Target, a putative vesicle-associated membrane-protein-associated protein from Medicago truncatula: MGEPVSVVKLKNQEDSLYLQIHPQELHFPFELKKQISISFQMSNKSDNYLAFKVKTTIPEKYCVRPNNGVVLPRSTCDIQVTMQAQKKAPPNMHCIDKFLIQSIVAKPGATTEDITSEMFFQDSGYKVEMCKLRVVYDAPPPNLPSPAQASEFDLLDIQAKDQISKLTMEINDGNEKNKKLQQELNIRKRMDKDECCIL

Starting nanobody: QVQLQESGGGLVQAGGSLRLSCAASGSIRIPNVMGWYRQAPGKLRELVAAIDAFGFPTYADSVKGRFTISRDNAKNTVYLQMNSLKAEDTAVYYCNAELSTLYDEYDYWGQGTQVTVSS

A model of the two together, with the target as the first chain:
């Protein structure tokens, strides 16, 4: 029943032998002053019991439920992530927070109570697979009118395609300017010693 | 308040090696990202390498295979091993740390250390 763990590449979901994670980025529909909950799925594509542990770079900001456990053979587990209420948005909606999901092949019949943190250490004797998920803050969706009629929907589609093309060009220009301004800001922070460490 | 202390810069012959170190002090939290940027005269500052708290590195294409970034979370220190140095690696190298807290994100910079690669 317990198959030997083979050597696997530890980089992304495409290299994982057993546990697939969807989506590959955690998108929060960002709103100030309220908690925001999202979920992602872990699918066990094997006949093994897979133990997992979820870590984050900033534990006080996120509540993860469950943050460890066992995914049964051929089963899916949903993970809920709740972000604590934020008082302000970061510049450019940039988020540096990350989650790490560790998984191992556990003994048949393993339960969550069998899982210890030491099982996920590199020197534990288990082959630990890892998947990193980055956090992305989504701007609130635009308030789009509902399609009412097929003819009206066709017109909106044409206008949307044209608008998408124009916005894509504007986004590319803005990204270049933003990169230059961020570089300039970092230089200014270095030159202004009395402000760079507080902000 | 986080302070970054850089060391290891200097003058080296082309093809040589240097190891940069940067220790972060003044915070009980491990920075989410630590890394190195560089700026040569007349150029914009560019990312060289960064490494997150989980140990996953990112490299600029110009240094892949030659530079290795690592970090020791127990010491809040990041290292940049620079091998096969070229004249175009000559620049001021800046340590950077990004720290996320419950409510805020902070971006800290070192003073910079000069790396000069002579032919």
């Amino acid at each position: 029943m317990g198959e030997p763990v083979s050597v696997v590449k530890l980089k992304n979901q495409e290299d994982s032998l057993y546990l697939q994670i969807h989506p590959q980025e955690l998108h929060f529909p960002f709103e100030l002053k309220k908690q925001i909950s999202i979920s992602f799925q872990m699918s066990n594509k094997s006949d093994n019991y897979l133990a997992f542990k979820v870590k984050t770079t900033i534990p006080e900001k996120y509540c993860v439920r469950p943050n460890n456990g066992v995914v049964l053979p051929r089963s899916t587990c949903d993970i809920q992530v709740t972000m604590q209420a934020q008082k302000k948005a970061p510049p450019n909606m940039h988020c540096i927070d990350k989650f790490l999901i560790q998984s191992i092949v556990a003994k048949p019949g393993a339960t969550t109570e069998d899982i210890t943190s030491e099982m996920f250490f590199q020197d534990s004797g288990y082959k630990v697979e890892m998947c990193k998920l980055r956090v992305v803050y989504d701007a609130p969706p635009p308030n789009l009118p509902s399609p009412a009629q097929a003819s009206e929907f066709d017109l909106l589609d044409i206008q949307a395609k044209d608008q998408i093309s124009k916005l894509t060009m504007e986004i590319n220009d803005g990204n270049e300017k933003n990169k230059k301004l961020q570089q300039e800001l970092n230089i200014r922070k270095r030159m202004d010693k009395d402000e760079c460490c507080i902000l | 308040q986080v302070q970054l202390q850089e060391s290891g810069g200097g003058l080296v012959q082309a093809g040589g090696s240097l190891r940069l170190s940067c220790a972060a002090s003044g915070s009980i939290r491990i920075p989410n990202v630590m890394g190195w940027y560089r700026q040569a005269p007349g150029k914009l500052r560019e990312l060289v390498a960064a490494i997150d708290a989980f140990g996953f590195p990112t490299y600029a294409d110009s240094v892949k295979g030659r530079f290795t970034i690592s970090r020791d979370n127990a010491k809040n220190t990041v290292y940049l091993q620079m091998n096969s140095l070229k004249a175009e690696d000559t620049a001021v190298y800046y340590c950077n740390a990004e720290l996320s807290t419950l409510y805020d994100e902070y971006d800290y910079w070192g003073q910079g250390t000069q790396v000069t690669v002579s032919s």

The site combines target strands (Lys98 to Leu100, Lys132), a helical stretch (Glu60, Lys61) and loops carrying Thr57, Lys87, Lys88, Ile96 and Asp97. It is rich in lysine, with hydrophobic footholds at Ile96 and Leu100. Numbering is sequential along each chain and follows no antibody scheme. All structures and binding outcomes here are computed predictions, with nothing measured experimentally.

## Mutant 1: Phe54Asn, Tyr103Lys, Glu105Asn

These mutations are predicted to impair binding severely relative to the starting nanobody, our first running best. Binder Phe54 in CDR2 normally rests against target Lys55 to Thr57 and Lys98 to Leu100. In CDR3, Tyr103 lies against target Lys87, and Glu105 sits near Asp97. No reliable pose emerges, but lost aromatic packing and a lysine facing a lysine are plausible causes.

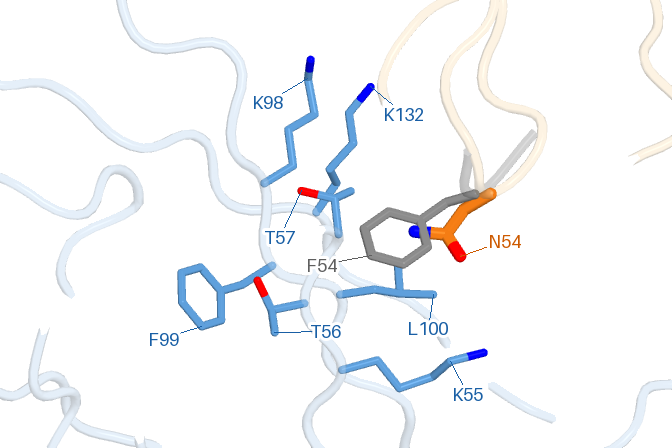
Phe54Asn near target Thr57, Lys98 and Leu100, with the old side chain gray, the new one orange and target residues blue. The close-ups each come from a single predicted structure, whose polar contacts are dashed; the text counts only contacts that most of the models share.

## Mutant 2: Arg29Leu, Asp52Asn

This pair brings a large predicted loss. Binder Arg29 in CDR1 forms a salt bridge with target Glu60, and Asp52 in CDR2 forms one with target Lys132. Neutral replacements can keep neither bridge, though we cannot tell which matters more.

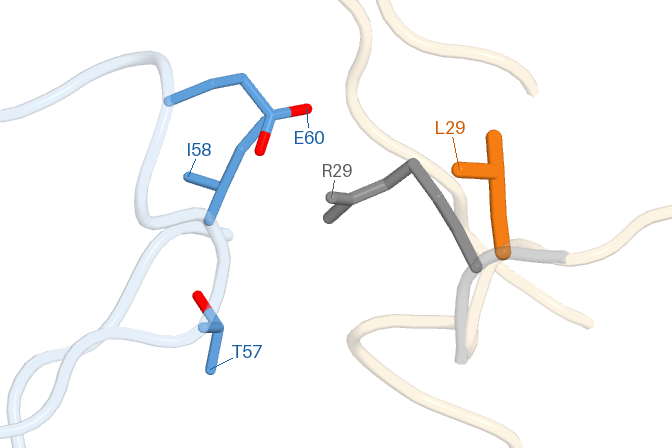
Arg29Leu near target Thr57, Ile58 and Glu60.

## Mutant 3: Ser100Glu, Tyr106Asp

Predicted binding falls sharply with these CDR3 mutations. Binder Ser100 touches target Ile96 and hydrogen-bonds to Asp97, while Tyr106 has no persistent contact. Glutamate may crowd that spot and repel Asp97, but the model cannot place this mutant reliably.

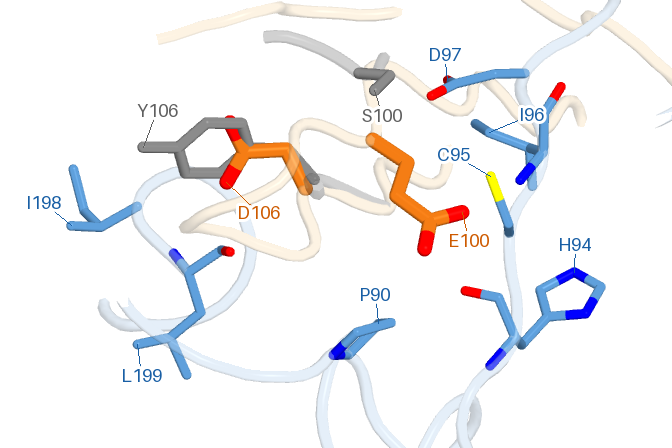
Ser100Glu and Tyr106Asp near target Cys95, Ile96 and Asp97.

## Mutant 4: Phe54Trp, Ser100Trp

The double tryptophan is predicted to impair binding badly. Binder Phe54 is already well surrounded, and Ser100 sits right against target Ile96 and Asp97, so either site may lack room for an indole ring.

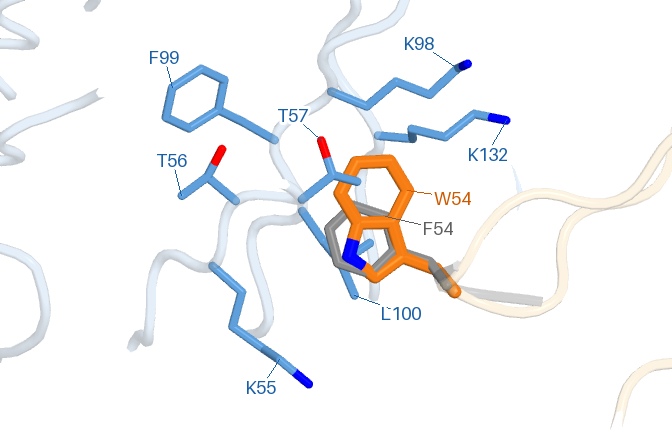
Phe54Trp near target Thr57, Lys98, Phe99 and Leu100.

## Mutant 5: Ala53Val, Asp104Gly

The result is a large predicted loss. Binder Ala53 in CDR2 only grazes target Thr57, whereas Asp104 in CDR3 forms a salt bridge with target Lys88. Glycine removes that charge and may loosen the loop, making it the likelier cause.

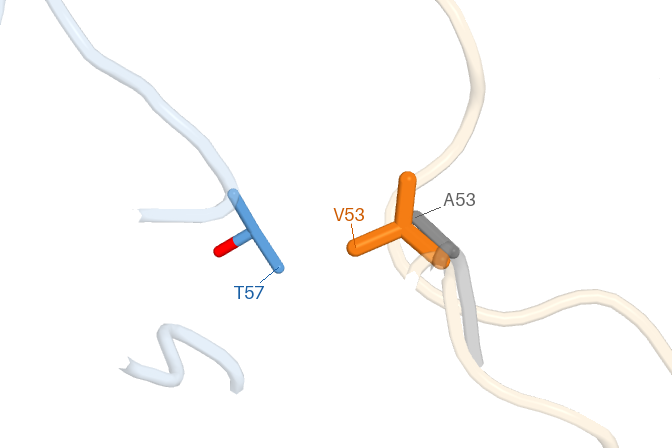
Ala53Val beside target Thr57.

## Mutant 6: Phe56Trp, Asp107Tyr

These mutations give a clear predicted loss, though a smaller one than those above. Binder Phe56 in CDR2 lies against target Leu100 and Lys132, and Asp107 in CDR3 makes no lasting contact. The larger ring may fit poorly, but the pose is too uncertain to say.

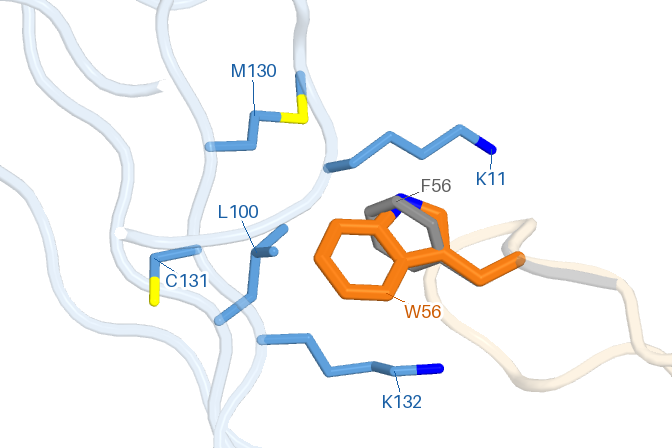
Phe56Trp near target Leu100, Met130 and Lys132.

## Mutant 7: Glu105Gln

This mutation is predicted to improve binding and becomes the running best. Binder Glu105 holds a negative charge close to target Asp97. In a shifted pose, Gln105 nestles against target Pro90, Cys95 and Ile96 and hydrogen-bonds to the backbone of His94 and Ile96. The amide probably helps twice, removing repulsion and supplying a hydrogen-bond donor at nearly the same size.

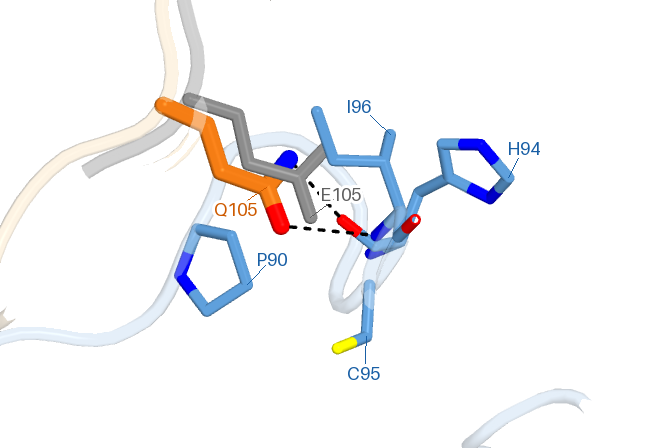
Glu105Gln near target Pro90, His94, Cys95 and Ile96.

## Mutant 8: Phe54Met, Leu102Asp, Tyr103Asp

Against the new running best, this trio is a large predicted loss. Binder Leu102 in CDR3 contacts target Glu60, Lys61 and Gln84, with a backbone hydrogen bond to Gln86. Aspartates at 102 and 103 could attract nearby lysines, but they give up nonpolar surface, and one would face Glu60. The Phe54 ring goes too, so the cause is unresolved.

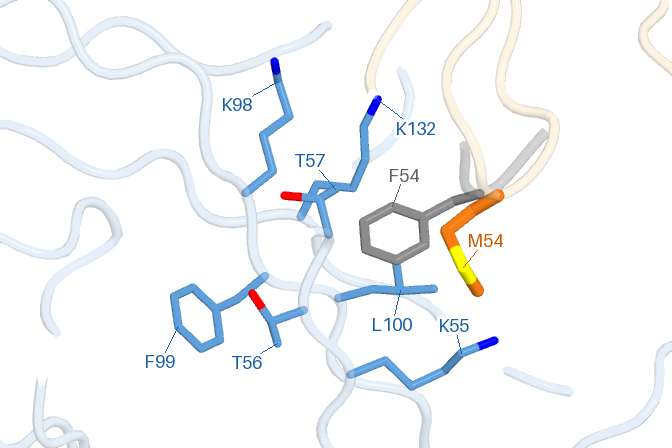
Phe54Met near target Lys55, Thr56, Thr57 and Leu100.

## Mutant 9: Phe54Met

On its own, Phe54Met is predicted to impair binding severely, and no dependable pose remains. Methionine is hydrophobic but flexible, so the patch around target Lys98, Phe99 and Leu100 seems to need phenylalanine's particular flat shape. This mutation could be enough to explain the previous mutant.

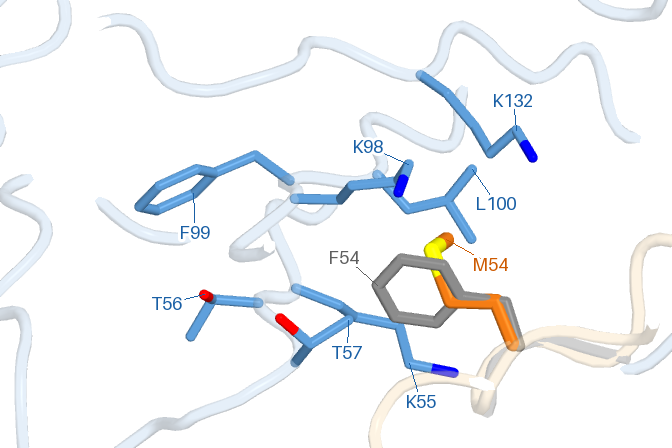
Phe54Met near target Lys98, Phe99, Leu100 and Lys132.

## Mutant 10: Arg29Met, Asn32Met, Leu99Val

A steep predicted loss follows. In CDR1, binder Asn32 hydrogen-bonds to target Thr57 and touches Ile96, which Leu99 in CDR3 only brushes. Replacing Arg29 again removes the bridge to target Glu60, a suspect shared with mutant 2 but isolated in neither.

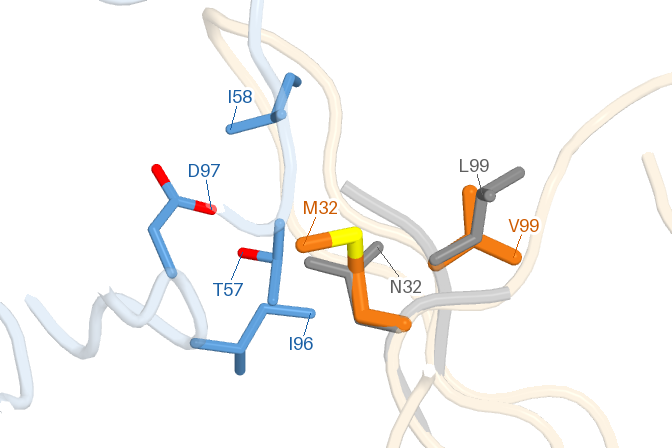
Asn32Met and Leu99Val near target Thr57, Ile96 and Asp97.

## Mutant 11: Phe54Trp, Phe56Leu, Ser100Pro

This combination is predicted to impair binding greatly. It alters both binder rings around target Leu100, including Phe56, which in the running best also reaches Met130. Proline cannot donate Ser100's hydrogen bond to target Asp97 either. Any of the three could be responsible.

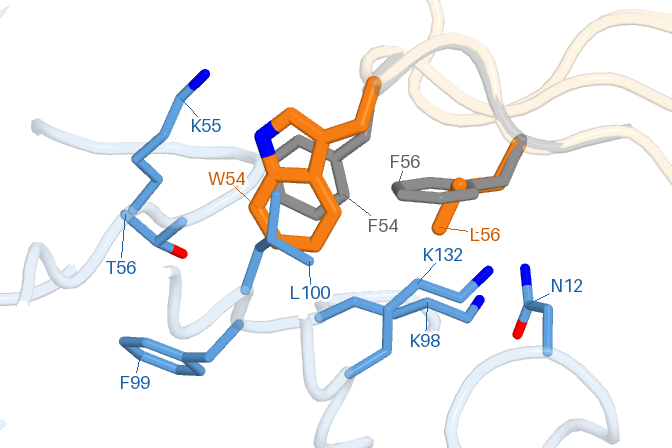
Phe54Trp and Phe56Leu near target Lys98, Leu100 and Lys132.

## Mutant 12: Asn32Asp

Predicted binding is essentially unchanged, and the running best stays. The pose shifts, and binder Asp32 keeps the contact with target Ile96 but loses the hydrogen bond to Thr57. That bond therefore looks dispensable.

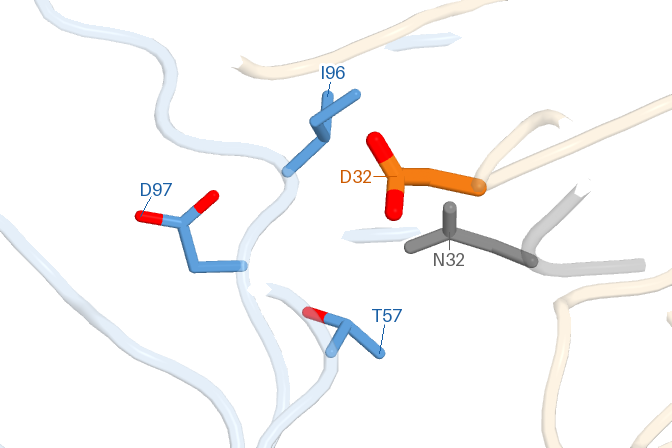
Asn32Asp near target Thr57, Ile96 and Asp97.

## Mutant 13: Ser100Arg

This single mutation gives a large predicted loss. Arginine might in principle pair with target Asp97, yet no convincing pose forms. With glutamate, tryptophan and proline also appearing in losing mutants, the likeliest reading is that binder position 100 needs serine's small size and hydroxyl.

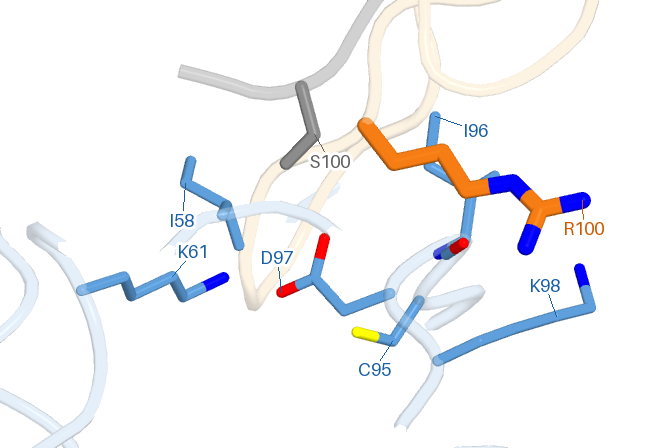
Ser100Arg near target Ile58, Lys61, Ile96 and Asp97.

## Mutant 14: Phe56Tyr

Phe56Tyr is predicted to impair binding severely. The binder ring lies against target Leu100, Met130 and Lys132, and tyrosine adds only a hydroxyl. That group may clash or be buried without a partner, though the contacts do not explain so large an effect.

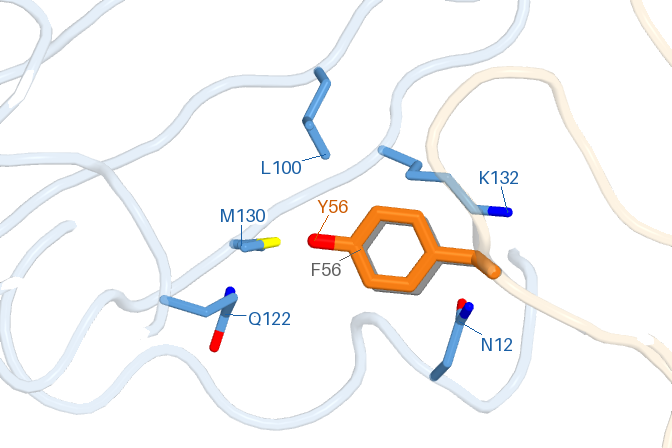
Phe56Tyr near target Leu100, Met130 and Lys132.

## Mutant 15: Asn32Ile, Pro57Glu

The pair gives a predicted gain and becomes the running best. Binder Ile32 trades the hydrogen bond to target Thr57 for packing against it, and still touches Ile96. Binder position 57 in CDR2 has no stable contact before or after. The pose shifts, and Gln105 loses touch with target Pro90. A branched hydrophobe plausibly suits the Thr57 and Ile96 surface, but Pro57Glu could contribute through loop shape or charge.

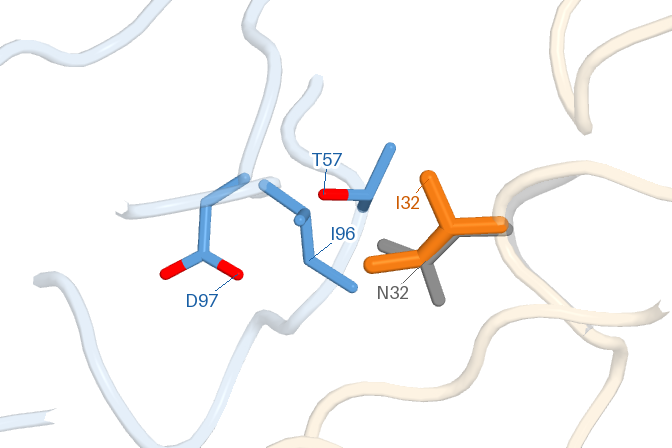
Asn32Ile near target Thr57, Ile96 and Asp97.

## Mutant 16: Ala53Ile

This mutation leaves predicted binding about level and is not kept. Binder Ala53 has no regular contact in the running best, and Ile53 just skims target Thr57. As the pose shifts, Phe54 loses contact with target Lys55. Position 53 appears to tolerate bulk without gaining from it.

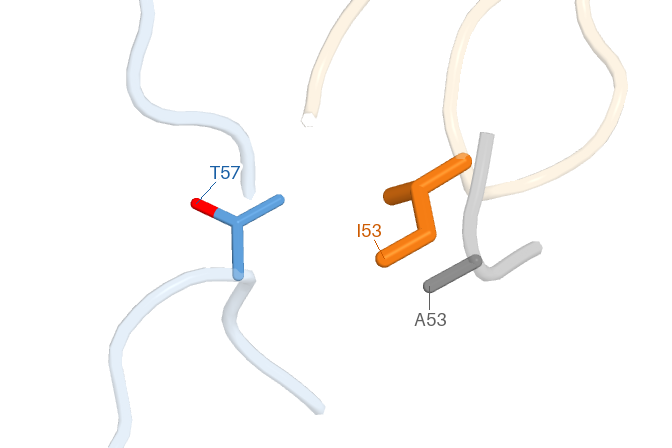
Ala53Ile beside target Thr57.

## Mutant 17: Val33Asp, Ala53Ile, Thr58Glu

Together these are predicted to improve binding, and all three are kept. Binder Val33 in CDR1 has no consistent contact, but Asp33 forms a salt bridge with target Lys98. Ile53 again skims Thr57, and CDR2 position 58 stays without a steady partner. In the shifted pose, binder Asp52 gains contact with Lys98 and Glu98 with Ile96, while Phe54 leaves Lys55 and Thr56. Since Ala53Ile alone is neutral, the new bridge is the most plausible explanation, though its effect is not separated from the others.

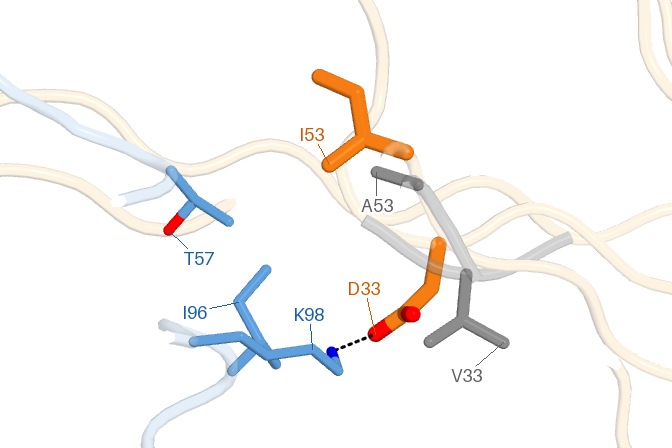
Val33Asp and Ala53Ile near target Thr57, Ile96 and Lys98.

## What this target wants

Mutant 17 is the best design overall, with a confidently modelled interface and a large predicted gain over the start. It carries Asn32Ile, Val33Asp, Ala53Ile, Pro57Glu, Thr58Glu and Glu105Gln.

Final nanobody: QVQLQESGGGLVQAGGSLRLSCAASGSIRIPIDMGWYRQAPGKLRELVAAIDIFGFEEYADSVKGRFTISRDNAKNTVYLQMNSLKAEDTAVYYCNAELSTLYDQYDYWGQGTQVTVSS

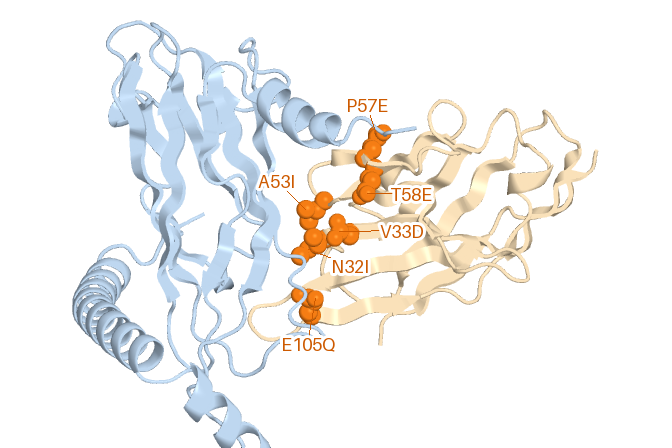
The final complex, with the target pale blue, the binder pale orange and side chains that differ from the start as orange spheres.

The predictions favor phenylalanine at binder positions 54 and 56 around target Leu100, a small serine at 100 against Ile96 and Asp97, and a neutral glutamine at 105 bonding to the target backbone. Single mutations support each of these choices.

On less direct evidence, they favor isoleucine at 32 against target Thr57 and Ile96, and Leu102 and Tyr103 for CDR3 packing. They also favor charges with specific partners: binder Arg29 with target Glu60, Asp33 with Lys98, Asp52 with Lys132, and Asp104 with Lys88.

They argue against swapping either phenylalanine, even conservatively, enlarging Ser100, stripping out salt bridges, or placing an acid at 105 beside target Asp97.